Sequence changes in a minibinder against a Burkholderiaceae membrane protein

The target was a membrane protein from the bacterial family Burkholderiaceae. Its site was a mostly helical surface, with some loop, where methionines and other nonpolar residues lay among lysines and histidines.

Target sequence: MARNAKLCAALASTLIAAFPLSAPAQTEAASATMANDLPPVDKAFVQAASAAGSTEIDAAKLAARQSQDKDVKSFAHHMMVDHTKLAMQLKMAAPHGVTVPMSNSDPSVLESLKPLHGKEFDTAYIQKVGVQGHQEAVALFQKEAQEGQNPKLRQAAQKALPTIQEHLKMAQDLASKKGVQ

Starting binder, 68 residues: YPQKFVDERDEYEEAGDGLSDDGDLFRALERVAEESRRDSNGSEEDIANYNFMMQAINNLKLFYRLSQ

The two are predicted to dock like this:
Amino acid sequence: MARNAKLCAALASTLIAAFPLSAPAQTEAASATMANDLPPVDKAFVQAASAAGSTEIDAAKLAARQSQDKDVKSFAHHMMVDHTKLAMQLKMAAPHGVTVPMSNSDPSVLESLKPLHGKEFDTAYIQKVGVQGHQEAVALFQKEAQEGQNPKLRQAAQKALPTIQEHLKMAQDLASKKGVQ
Amino acid sequence: YPQKFVDERDEYEEAGDGLSDDGDLFRALERVAEESRRDSNGSEEDIANYNFMMQAINNLKLFYRLSQ
């Protein structure tokens, strides 16, 4: 009986209330989290999320020009709108002075799409941007939602996840409809 | 889901007053960009926010021109 009470008392004495002097300094350190002090996990998220969004936007512009399929063009239109909204939300969530890139698309993805037209374009666009790109985006936003240290960025990732998951489902349904993979 | 596009270019051009599903989106984005500019005392950060918003708007405009 007494052994469990002693162990609980030892855990209860681990000092959280005993260091009020540390709380003000930690509060000031948290307030000093600005452009150059953003934690590495959050900084990587801003770079990767902006790259993913930029790639979706640029690929949607290619689809508008190079696809002849109305379902693919409709998907690209939806991606253009939603990733524009997501890009603005990422910018608004990032701390003051943090650069959120807008033109950092994945060049290997875009260069693979640029020479393609019609059915060949549609296949590559659905596979690489629609399905694979959104699978990677789900993992990226889940990682920030779970491991992010900046509260606003973590919350933005949590709020965006349902939209990105729906995009993946739309892309998978489109792939199935078009016989891709 | 919206599956039907007859030639998208004609539909987007005809929607000058919001016949497009997204006509109101352009106006809403412009309103947010203007608020970002007006809410500030012209700080570098507020100018950067405005420019970011305008770049996003210009990407949308280019997309619709390409869709014609």
């Amino acid at each position: 009986m007494a052994r469990n009470a002693k162990l609980c008392a030892a855990l209860a004495s681990t000092l959280i209330a005993a260091f009020p002097l540390s709380a003000p300094a930690q509060t000031e350190a948290a307030s000093a989290t600005m452009a150059n002090d953003l934690p590495p996990v959050d900084k990587a998220f801003v770079q990767a999320a902006s790259a993913a969004g930029s790639t979706e936007i640029d690929a949607a512009k290619l689809a508008a020009r190079q696809s002849q399929d109305k379902d693919v063009k409709s998907f690209a239109h939806h991606m253009m709108v939603d990733h524009t909204k997501l890009a603005m939300q990422l910018k608004m969530a990032a701390p003051h002075g943090v650069t959120v890139p807008m033109s950092n698309s994945d060049p290997s993805v875009l260069e693979s799409l640029k020479p393609l037209h019609g059915k060949e374009f549609d296949t590559a666009y659905i596979q690489k941007v629609g399905v694979q790109g959104h699978q990677e985006a789900v993992a990226l936003f889940q990682k920030e939602a779970q491991e992010g240290q900046n509260p606003k960025l973590r919350q933005a990732a949590q709020k965006a996840l349902p939209t990105i998951q729906e995009h993946l489902k739309m892309a998978q349904d489109l792939a199935s409809k078009k016989g891709v993979q | 889901y919206p599956q039907k596009f007859v030639d998208e270019r004609d539909e987007y051009e005809e929607a000058g007053d919001g016949l497009s599903d997204d006509g109101d989106l352009f106006r809403a984005l412009e309103r947010v960009a203007e608020e970002s500019r007006r809410d500030s005392n012209g700080s570098e950060e507020d100018i950067a926010n405005y420019n970011f918003m305008m770049q996003a708007i210009n990407n949308l405009k280019l997309f619709y021109r390409l869709s014609q």

Structures and outcomes alike were computed rather than measured, each outcome expressing a prediction model's judgment of the interface. Every mutant was made from, and compared with, the best design so far, called the reference.

1. Gln55→Phe replaced a residue in binder helix 3 that rested against target Met102. Predicted affinity was far lower, and the model could not place the binder reliably. The rigid ring may have fitted poorly where a flexible, polar side chain had been.

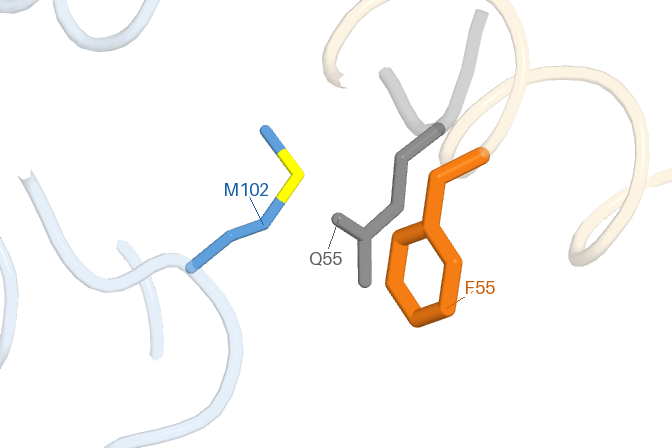
Gln55→Phe beside target Met102, with the old side chain gray, the new one orange and target residues blue. Throughout, dashed lines are the polar contacts of just the one model drawn; the discussion ignores those that don't recur across predictions.

2. Phe63→His altered a helix 3 ring nestled among target Ala60, Lys61, Ala64, Ala76, His77 and Met80. The mutant ranked far worse, with no dependable binding pose. Histidine was probably too polar for this largely nonpolar pocket.

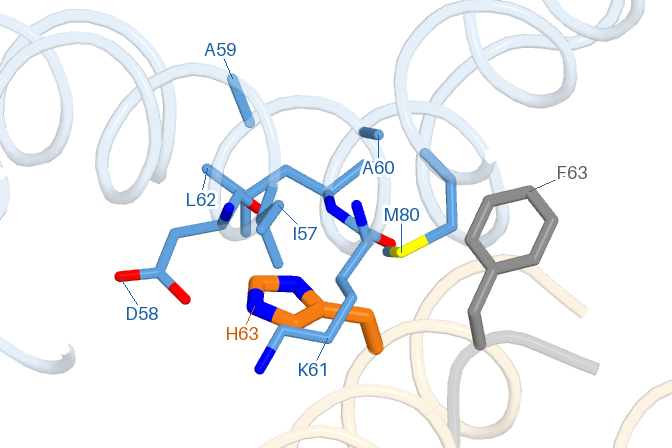
Phe63→His overlaid on the reference pose, near target Ala60, Lys61 and Met80.

3. Arg9→Ile changed a helix 1 residue with no consistent target contact. By the model, this mutant was far more likely to bind, and it became the reference. The binder shifted: Ile9 lay against target Lys85, and Pro2 and Gln3 reached target Met92, while helix 2 gave up contacts. Removing a positive charge near the lysine, and offering hydrocarbon instead, plausibly let helix 1 settle.

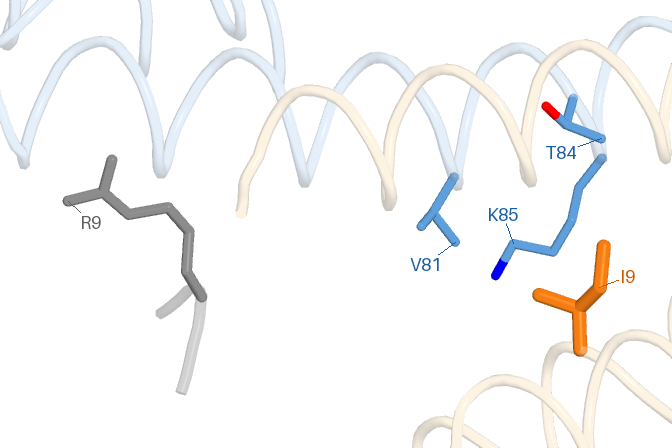
Arg9→Ile in the new pose, with target Val81, Thr84 and Lys85.

4. Pro2→Leu/Asn59→Asp/Leu66→Ala involved a proline on target Met88 and Met92, an asparagine hydrogen-bonded to target Lys61, and a leucine on target Lys61, Ala64 and Arg65. Predicted affinity was about the same, so the reference stayed. Asp59 formed a salt bridge with target Lys61 but sat near target Asp58, and Ala66 lost the lysine. Gains and losses may have cancelled.

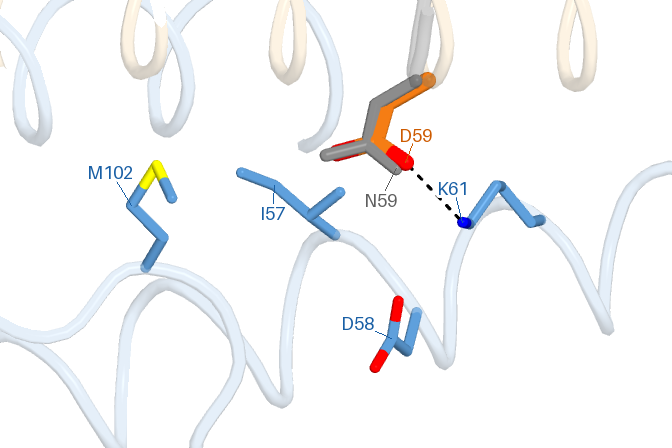
Asn59→Asp with target Ile57, Asp58 and Lys61.

5. Gln3→Leu/Ile9→Leu/Phe63→Val changed residues touching, respectively, target Met92, Lys85 and the pocket by Met80. It ranked far worse. Leu9 kept its partner, but Leu3 only grazed its own, and Val63 no longer reached target Ala60 or Ala76. An underfilled pocket was a likely cause, though not an isolated one.

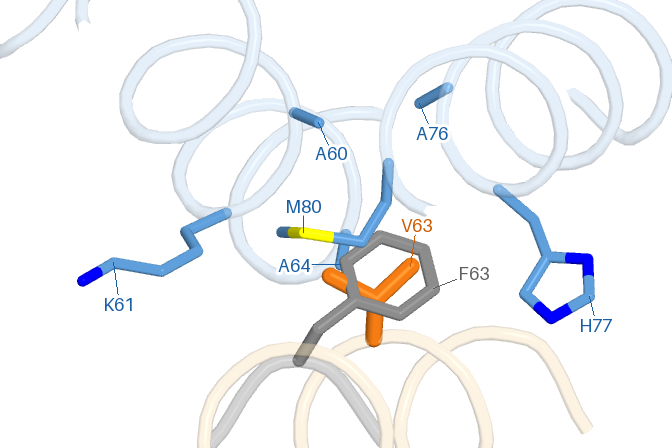
Phe63→Val among target Ala60, Ala76, His77 and Met80.

6. Asp10→Met/Leu60→Val/Leu66→Arg replaced a salt-bridge partner of target Lys85, a leucine on target Met80, and the leucine by target Lys61 and Arg65. The model found binding far less likely and gave no credible pose. A lost charge pair, thinner packing and repulsion between positive charges could each have contributed.

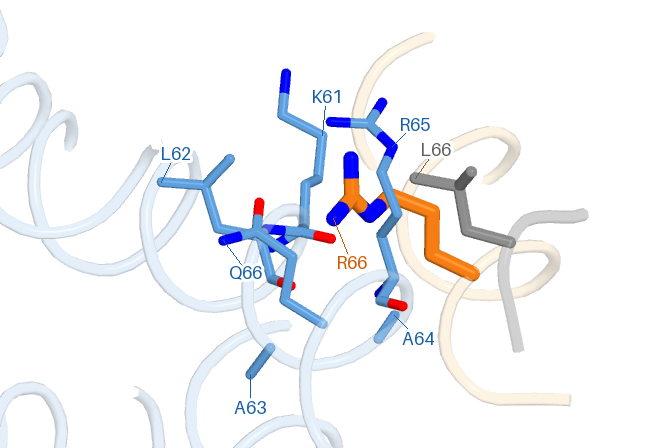
Leu66→Arg overlaid on the reference pose, near target Lys61, Ala64 and Arg65.

7. Ile9→Tyr exchanged the helix 1 residue lying against target Lys85. Predicted affinity was lower. Tyrosine touched target Val81 and Thr84 as well, but binder Glu13 lost target Val81, and binder Tyr64 lost target His77. The bulkier ring seemed to make its contacts at the expense of others.

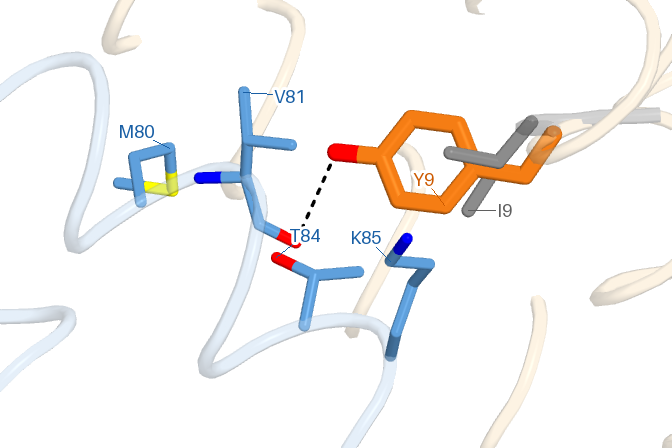
Ile9→Tyr in the mutant's pose, with target Val81, Thr84 and Lys85.

8. Phe5→His/Phe52→Lys/Tyr64→Ala changed three aromatics. Phe5 had touched target Met88; Phe52, target Ala87, Met88, Lys91, Val100 and Met102; and Tyr64, target His77. This mutant ranked far worse, and its placement was uncertain. Lysine probably suited a greasy patch beside target Lys91 poorly, although the other changes may have mattered too.

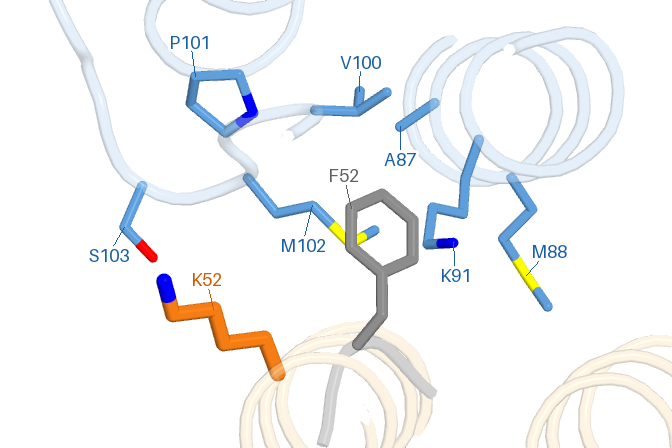
Phe52→Lys among target Met88, Lys91, Val100 and Met102.

9. Phe5→His/Glu45→Asp/Leu66→Lys altered the ring on target Met88, a helix 3 glutamate bonded to target Lys91 and His96, and the leucine by target Arg65. Predicted affinity fell sharply. In a shifted pose, His5 and Lys66 had no lasting contacts, Asp45 lacked the salt bridge, and the start of helix 1 left target Met92. The binder apparently lost support at both ends of the site.

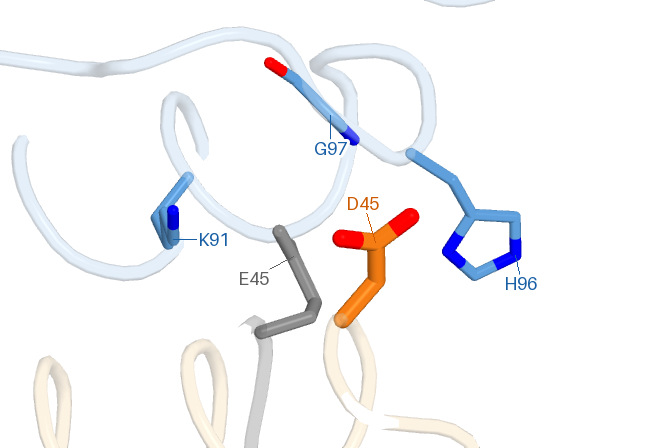
Glu45→Asp with target Lys91, His96 and Gly97.

10. Glu13→Asp/Glu45→Arg/Phe63→Glu changed the salt-bridge partners of target Lys85 and Lys91, along with the pocket ring. Binding was far less likely by the model, and no convincing pose emerged. Burying a carboxylate and setting arginine beside lysine were both plausible penalties.

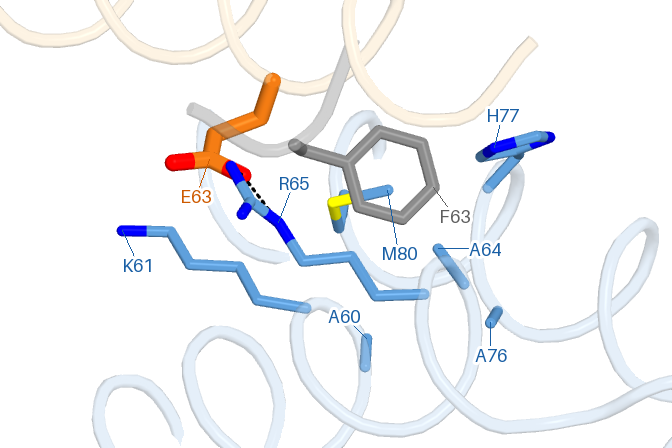
Phe63→Glu among target Ala60, Ala64, His77 and Met80.

11. Pro2→Phe/Gln3→Trp/Asn49→Trp put large rings at two positions touching target Met92 and one in helix 3 that brushed target Lys91. The result ranked worse. Trp49 spread over target Met88, Lys91 and Met92, but Phe2 missed target Met88, and binder Glu13 lost its salt bridge. The added bulk may have disturbed helix 1.

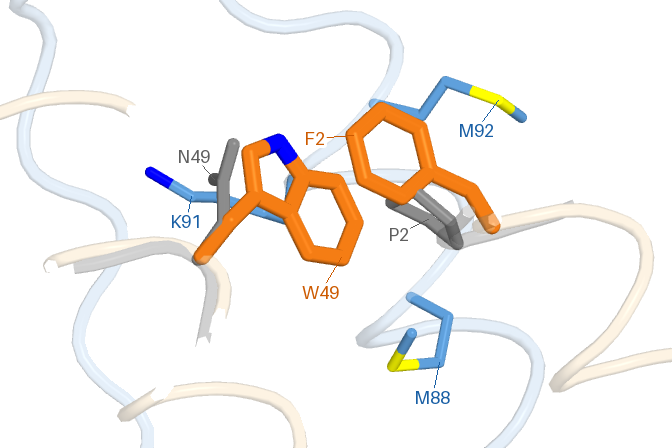
Pro2→Phe and Asn49→Trp with target Met88, Lys91 and Met92.

12. Glu13→Gln/Leu29→Val/Asp39→Glu neutralized a helix 1 glutamate near target Asp82 and Lys85, and changed two helix 2 residues off the interface. The ranking hardly moved, and the reference was kept. Gln13 hydrogen-bonded to both target residues, so relief from repulsion perhaps offset the lost salt bridge.

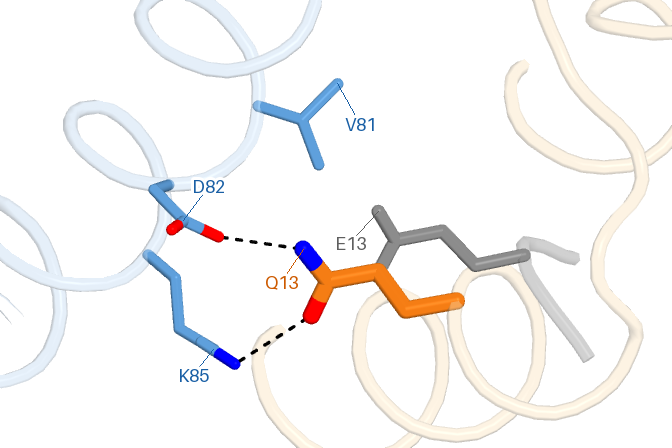
Glu13→Gln with target Val81, Asp82 and Lys85.

13. Pro2→Leu/Phe52→Gly/Phe63→Trp changed the proline on target Met88 and Met92 and the rings beside target Met102 and Met80. Predicted affinity dropped. Gly52 scarcely reached the target, whereas Trp63 still occupied the pocket and hydrogen-bonded to the backbone of target Ala60. Losing the Phe52 ring was a likely cost, but it was not tested alone.

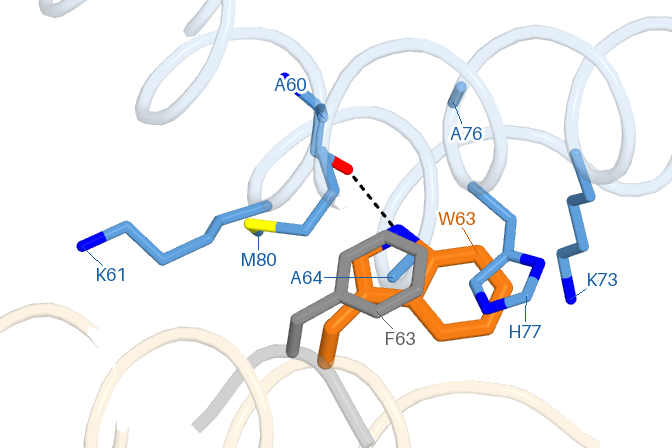
Phe63→Trp among target Ala60, Ala64, His77 and Met80.

14. Asp22→Leu/Phe26→Ile/Leu62→Glu replaced two helix 2 residues lacking stable target contacts and a helix 3 leucine on target Lys61. This mutant ranked better and became the reference. Glu62 stayed against the lysine, Leu22 skimmed target His77 and Val81, and Ile26 remained clear. Helix 1 gained contacts with target Thr84 and Gln89, while binder Tyr64 left target His77. A negative charge near the lysine may have helped, but no salt bridge appeared, and no single change could be credited.

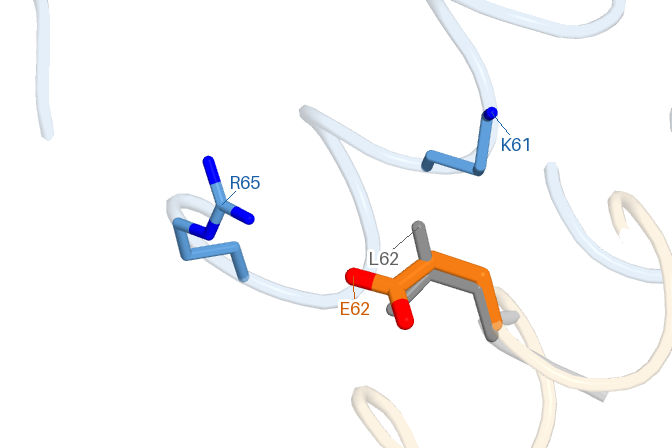
Leu62→Glu with target Lys61 and Arg65.

15. Asn49→Glu changed a residue that now hydrogen-bonded to target Lys91. Predicted affinity was essentially unchanged, and the change was not kept. Glu49 made no persistent contact despite its complementary charge, suggesting that the hydrogen bond had contributed little.

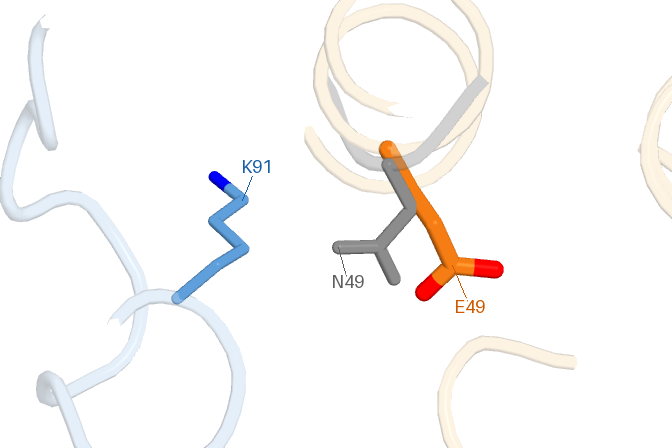
Asn49→Glu beside target Lys91.

The best design was mutant 14, which carried Arg9→Ile/Asp22→Leu/Phe26→Ile/Leu62→Glu. It ranked far better than the start, and its interface was predicted with confidence.

Final binder: YPQKFVDEIDEYEEAGDGLSDLGDLIRALERVAEESRRDSNGSEEDIANYNFMMQAINNLKEFYRLSQ

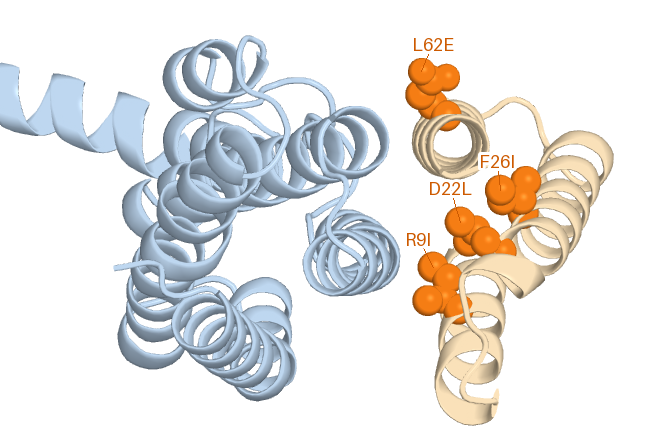
The final complex, with the target pale blue, the binder pale orange and side chains that differ from the start as orange spheres.

The predictions favored a binder that met this target with helices 1 and 3. Helix 3 supplied large nonpolar rings: Phe52 between target Met88 and Met102, and Phe63 in the pocket by target Met80. Binder position 55 did better with glutamine than phenylalanine, and position 9 with compact, nonpolar isoleucine than arginine or tyrosine.

Around that core, the favored design set acidic side chains near lysines: Asp10 and Glu13 by target Lys85, Glu45 by target Lys91, and Glu62 by target Lys61, although neutral Gln13 served about as well. The predictions argued against polar or small replacements for the two rings and, on the weaker evidence of combined changes, against positive charge at binder positions 45 and 66 or crowding large aromatics around target Met92.